# Fitting a minibinder around a tryptophan

A tryptophan near the end of the target's chain sits amid side chains from two helices of a 69-residue minibinder. The target is a DUF2384 domain-containing protein from a Gammaproteobacteria bacterium. All structures and changes in binding described here are predictions, not measurements.

Target sequence: MNNVATKMFFRLAEEWGLNRNQQITLLGAPSERTFYRWRSGHIAHLPHDTLERISVLSGIRDATHVLLPIPERANAWVKRPNETFGGRSALDVMLLGRVEHLYQVRRLLESWIA

Starting binder: MLLNLSPAPREIILVAKHEKMSGSEIIRFLARATKYNKEAREFYDRIVEEGDGDLEKIAKKLKEIVEEA

This is the structural model for those sequences.
């Protein structure tokens, strides 16, 4: 379970071109030591908050591929300016740091899938 | 509507007009068609680029095309 979740996150991070600080923020701000342990596969236990964040992010990634089936377009979407977010990107909103910001982005995408 | 797994862009536009599809419905229909029809894929990719990847802009452009058809 935890090993699968972290592998999914780091694959998503690569697809979205996220830097280290962005990845740490999205995971719920673990210490750098904890972050590198997770990245290296030393997974003792993931906090519930981190598991919830990864689940929401995976849903966002999947929804982008439903709406934009060409992978390059789907993977680029999170960084593009978006009128719904006042010209900020979805990634800008997600990087505000709280799990509710991840849900905000997922709800937007889900409104298009409905 | 008859089930056509490989609709071309013109067929999609005419169905969307006849069914009075919303922008989100048109996007879902067209996105699904890209799996089976190369012209639909190329058309959708062009509209996505013209809309700067913004779903609201993409929907607006598709609605305009449907209304003009």

That tryptophan, target W112, meets binder helices 2 and 4. Binder helix 3 lies against target L67 through I70 and R73, while the following loop and helix 4 reach target E83. Each candidate makes one or two substitutions in the running best, initially the starting binder.

## S24->H and E56->L

Q: What happens with S24->H in helix 2 and E56->L in helix 4?

A: The pair brings a large predicted loss. Both original residues rest against target W112, and the candidate cannot be placed reliably. Crowding by histidine or removal of the charge could be responsible.

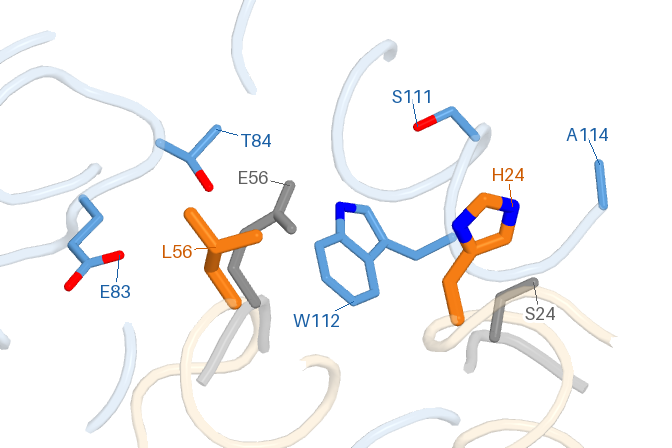
S24->H and E56->L near target W112 and E83, with old side chains gray, new ones orange and target residues blue. Dashes in these pictures mark polar contacts in a single prediction; the description keeps to bonds found in a majority of the models.

## E49->D

Q: How does E49->D, a shorter acid in helix 3, fare?

A: It is predicted to be advantageous and joins the running best. Both acids form a salt bridge with target R73, so the contacts do not explain the gain. Aspartate may have less flexibility to give up.

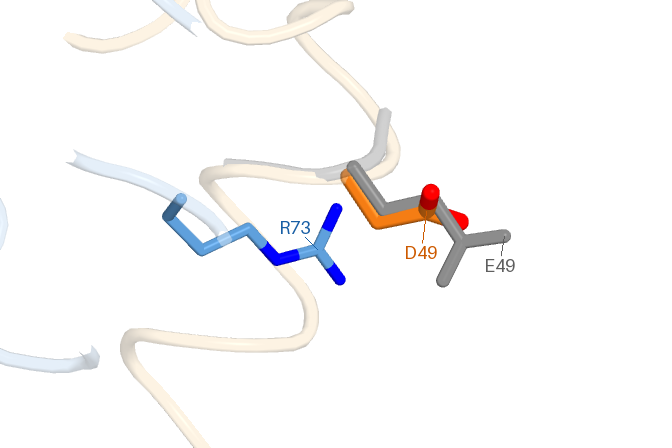
E49->D beside target R73.

## E56->R

Q: What does reversing a helix 4 charge with E56->R do?

A: It is predicted to destabilize the complex severely. Glutamate lies against target W112, whereas arginine leaves no dependable binding arrangement. This spot may prefer glutamate's size or charge.

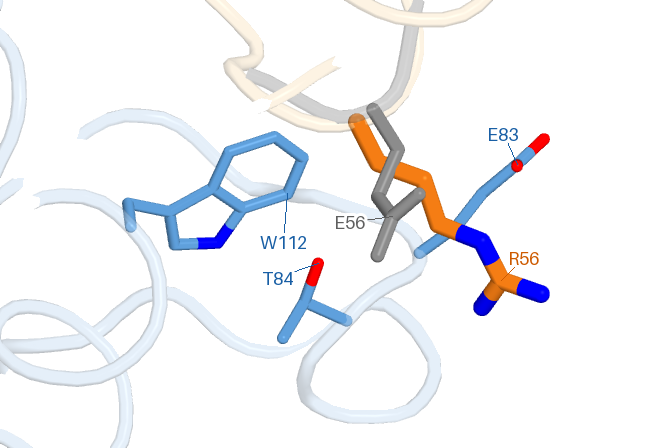
E56->R near target E83, T84 and W112.

## Y44->M

Q: What about Y44->M in helix 3?

A: The predicted loss is large. Tyrosine hydrogen-bonds to the backbone of target L67 and leans on P69. Methionine has neither hydroxyl nor ring, which may be why the binder's position becomes uncertain.

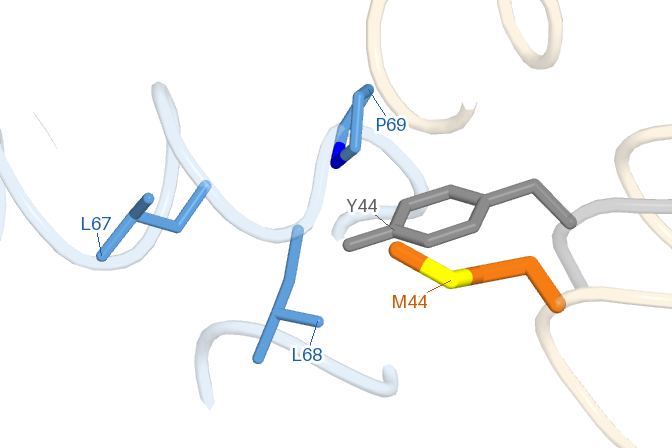
Y44->M beside target L67, L68 and P69.

## I27->V

Q: How does trimming one carbon with I27->V affect helix 2's fit?

A: It is predicted to be very harmful. Isoleucine presses against target W112, and no convincing complex emerges with valine. The shorter side chain plausibly leaves a hydrophobic gap.

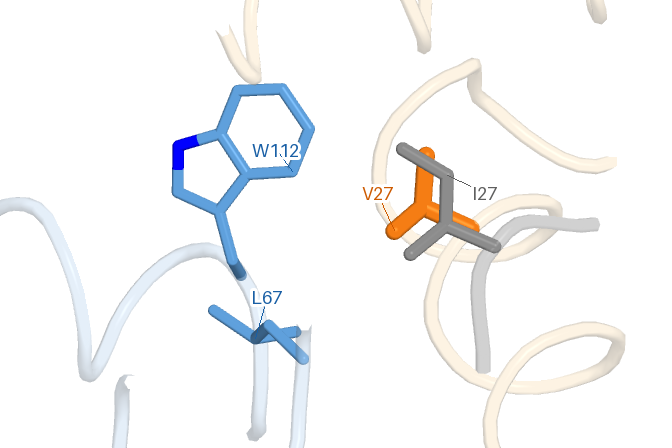
I27->V near target L67 and W112.

## G53->D and A59->V

Q: What follows from G53->D in the loop and A59->V in helix 4?

A: A large predicted loss follows, with no reliable placement. G53 grazes target W77 and R80, while A59 sits against target W112. Either position may need to stay small.

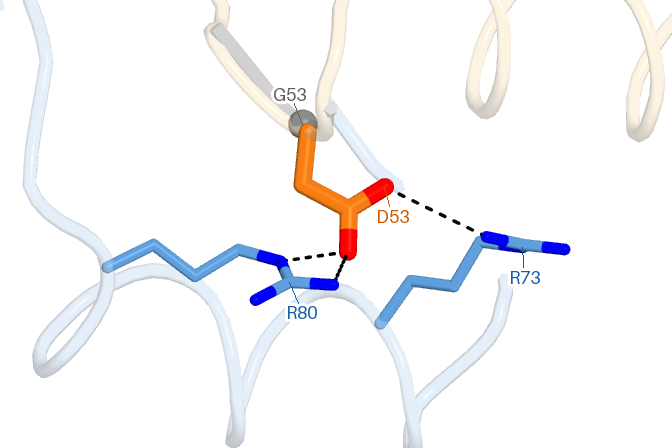
G53->D near target R73 and R80.

## K57->E

Q: How does K57->E in helix 4 turn out?

A: It is predicted to be highly damaging. Lysine lies along target E83 and forms a salt bridge with it. Glutamate would probably repel that acid, and the modelled binder finds no clear seat.

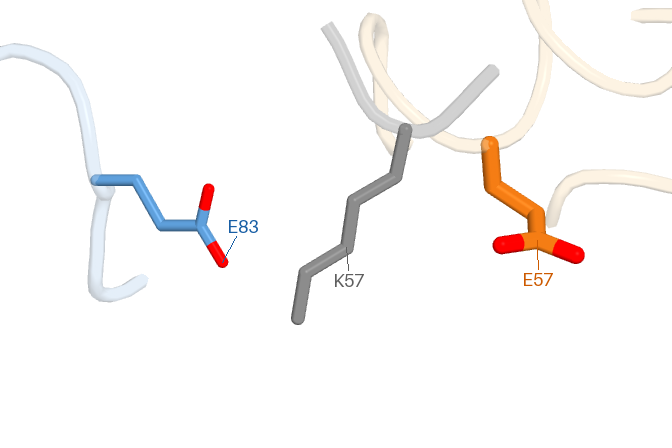
K57->E beside target E83.

## A31->L

Q: What does a larger hydrophobic residue, A31->L, do in helix 2?

A: It gives a large predicted loss. Alanine's methyl group meets target P69, but the leucine complex cannot be modelled confidently, perhaps for lack of room.

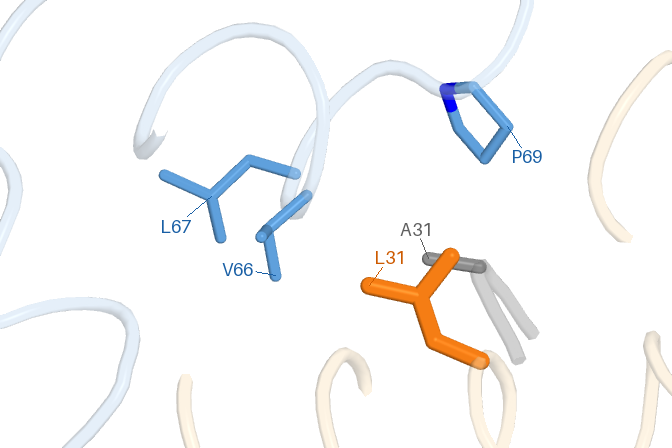
A31->L near target V66, L67 and P69.

## D49->A

Q: What if D49->A removes an acid from helix 3?

A: The substitution is predicted to be harmful. The salt bridge with target R73 dwindles to a glancing contact, and binder K57 loses its bridge to target E83. Both losses may contribute.

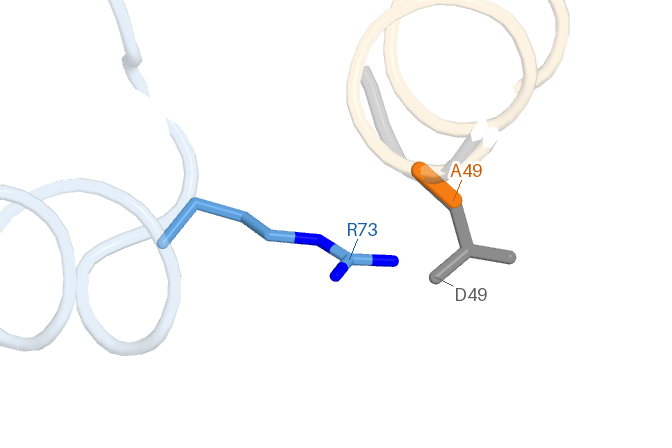
D49->A beside target R73.

## A31->I and D52->E

Q: How do A31->I in helix 2 and D52->E in the loop combine?

A: They are predicted to destabilize the complex greatly, leaving its geometry unresolved. A31 touches target P69, and the backbone of D52 hydrogen-bonds to target R80. Crowding at 31 would echo the leucine result, though this pair cannot establish it.

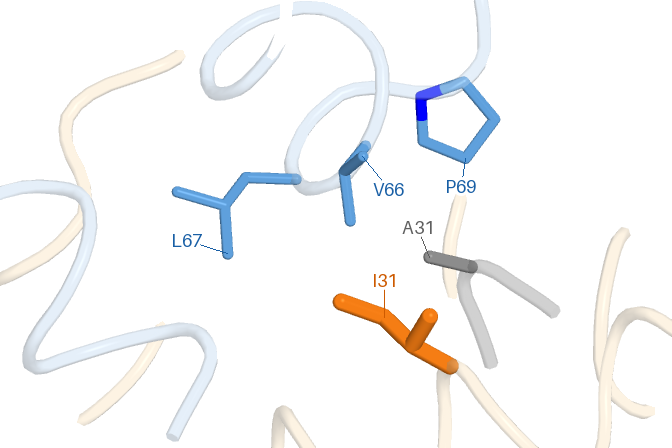
A31->I near target V66, L67 and P69.

## R28->H

Q: What comes of R28->H in helix 2?

A: The result is a large predicted loss. Arginine hydrogen-bonds to the backbones of target W112 and I113 and lies against I113. Histidine probably cannot reach as far, and no trustworthy complex emerges.

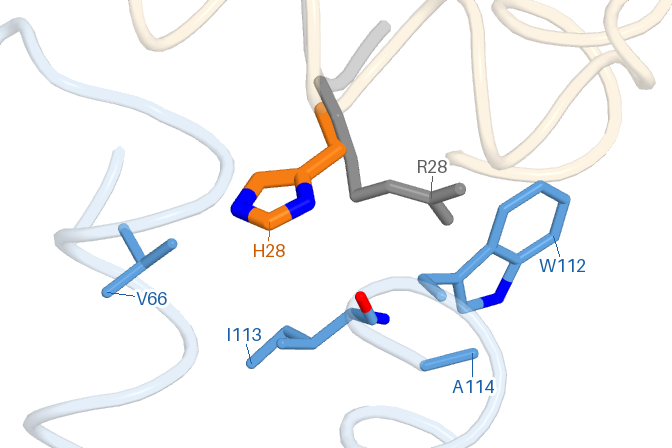
R28->H near target W112, I113 and A114.

## K60->R

Q: What does exchanging positive residues with K60->R do in helix 4?

A: It brings a large predicted gain and enters the running best. Lysine has no lasting target contact, while arginine forms a salt bridge with target E83 as binder K57 loses its own. Arginine's broad guanidinium group may engage the acid better.

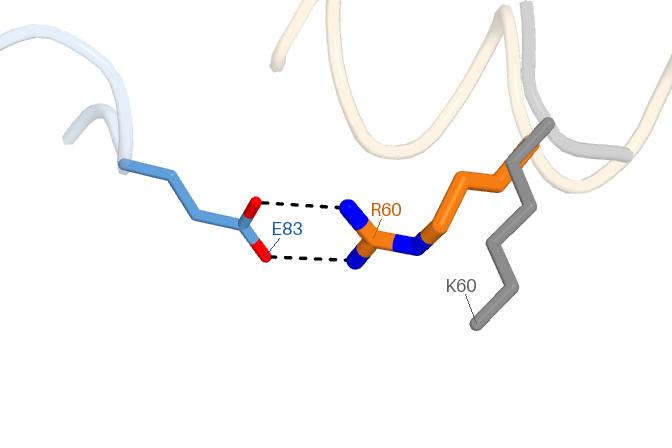
K60->R beside target E83.

## I27->L and D54->S

Q: What about I27->L in helix 2 with D54->S in the loop?

A: Together they are predicted to be very damaging, and the binder's placement becomes unclear. I27 contacts target W112, while D54 touches target N82 and E83 and hydrogen-bonds to the E83 backbone. Serine removes a like charge near E83, but disturbed packing or hydrogen bonding may outweigh that relief.

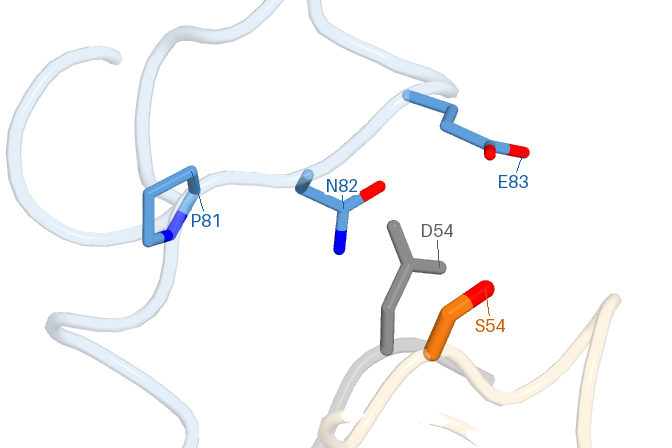
D54->S near target P81, N82 and E83.

## F29->L and D45->K

Q: How do F29->L in helix 2 and D45->K in helix 3 fare?

A: They are predicted to stabilize the complex, and the running best takes both. Neither residue at 29 touches the target consistently. Position 45 keeps its contact with target I70 and trades a salt bridge with R73 for packing against it. Binder T34 now meets target P69, while binder R41 and D49 lose packing against I70 and R73 respectively. These mixed changes do not single out a cause.

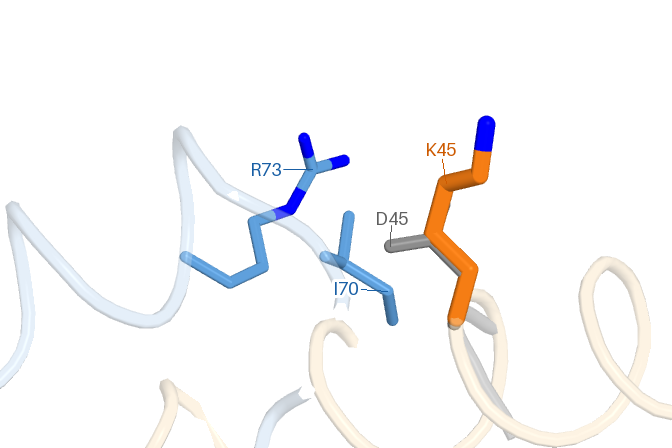
D45->K beside target I70 and R73.

## D49->E and R60->K

Q: What happens when D49->E and R60->K restore two starting residues?

A: The predicted loss is large. E49 still pairs with target R73 and also touches I70, but K60 gives up the bridge to target E83. Other contacts shift, with binder A31 leaving target P69 and binder D52 pairing with R73. The result agrees with the earlier single substitutions.

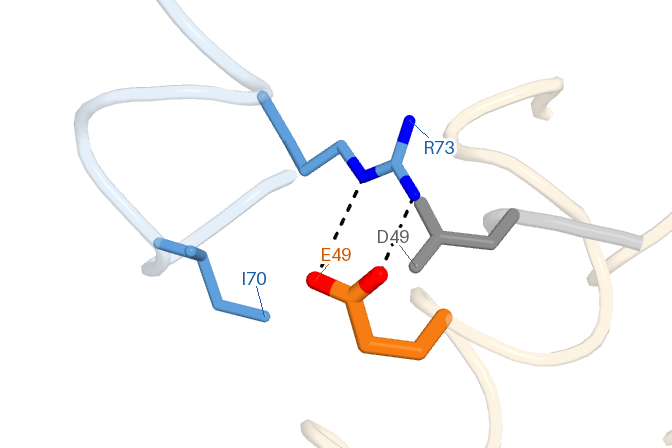
D49->E beside target I70 and R73.

## D52->E

Q: What does the loop substitution D52->E do alone?

A: It is predicted to be tolerated, with no clear change, so the running best stands. The backbone hydrogen bond to target R80 fades to a faint contact. Binder G53 gains one to target W77, and binder L55 leaves target L67. This suggests that A31->I drove the earlier pair's loss.

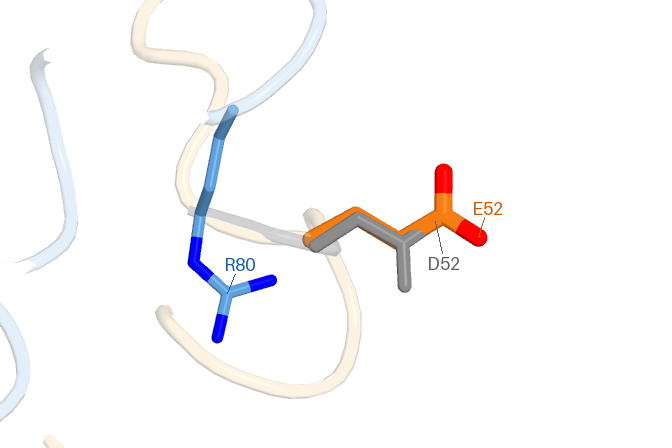
D52->E beside target R80.

## A40->V

Q: How does A40->V in helix 3 compare?

A: It is predicted to be harmless but no better, and is not kept. Neither residue steadily contacts the target, which likely explains the tie, although binder D54 picks up a contact with target N82.

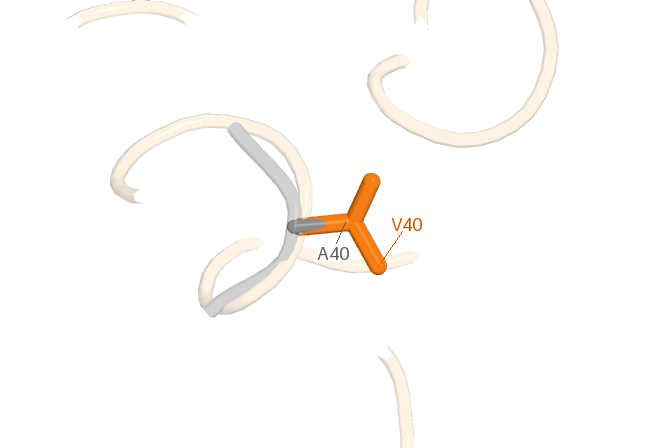
A40->V, with no target residue close enough to draw.

## S24->Y

Q: What does adding a ring to helix 2 with S24->Y do?

A: It is predicted to be severely damaging. Serine fits against target W112, whereas tyrosine yields no credible bound arrangement. As with histidine here, bulk is a plausible cause.

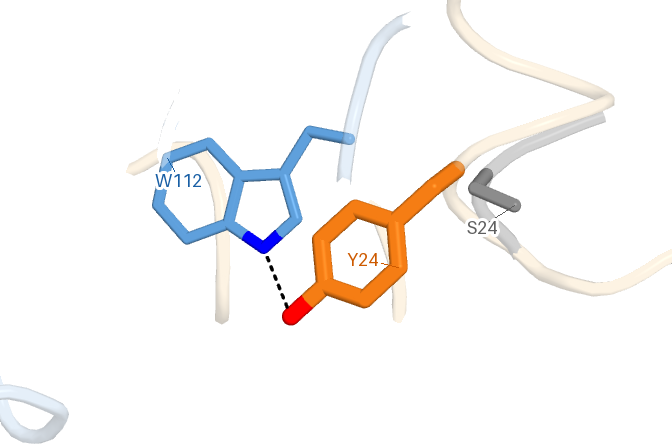
S24->Y beside target W112.

## L55->F

Q: What is the effect of L55->F in helix 4?

A: It brings a predicted loss. Phenylalanine keeps leucine's contacts with target L67 and W112 and adds L68 and W77. However, binder R28 loses its hydrogen bond to the W112 backbone, and binder V48 leaves target R73. The ring may nudge the binder out of position.

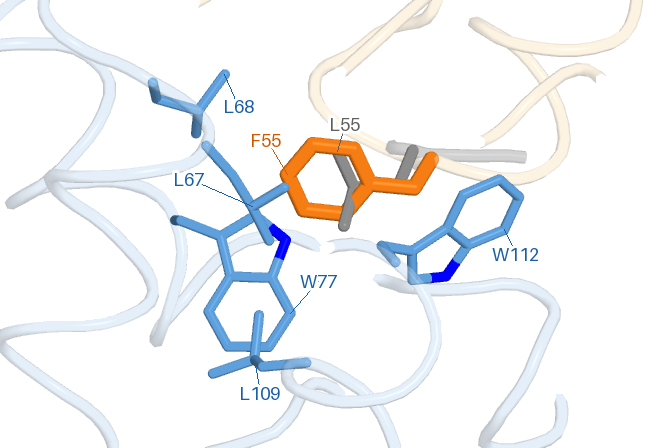
L55->F among target L67, L68, W77, L109 and W112.

## What this target wants from a binder

The best design carries F29->L, D45->K, E49->D and K60->R, with a confidently modelled interface and a large predicted gain over the start.

Final binder: MLLNLSPAPREIILVAKHEKMSGSEIIRLLARATKYNKEAREFYKRIVDEGDGDLEKIARKLKEIVEEA

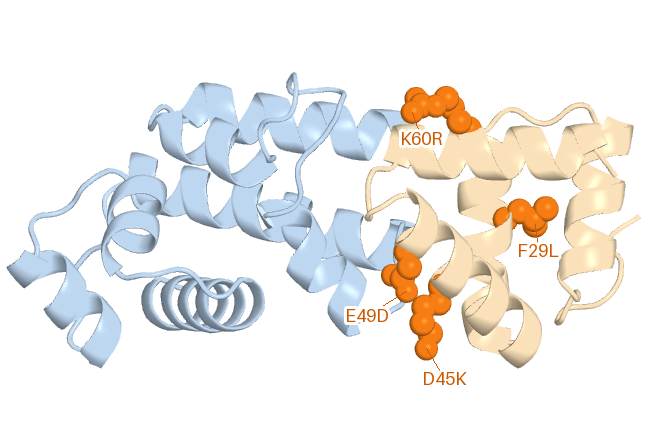
The final complex, with the target pale blue, the binder pale orange and side chains that differ from the start as orange spheres.

Around target W112, the predictions favor small binder residues at 24 and possibly 59, isoleucine at 27, leucine at 55 and glutamate at 56, with R28 reaching the target backbone. Along target L67 to P69, they favor the ring and hydroxyl of binder Y44 and a compact alanine at 31.

For the charged sites, they favor aspartate at 49 facing target R73, and arginine at 60 with lysine at 57 facing target E83. Shape seems to matter alongside charge, since substitutions that preserve charge give predicted gains at both 49 and 60. Binder L29 and K45 are supported only as a pair.

The predictions argue against extra bulk at 24, 31 or 55, shorter side chains at 27 or 28, and an acid at 57. A close fit appears to suit this target better than simply touching more of it.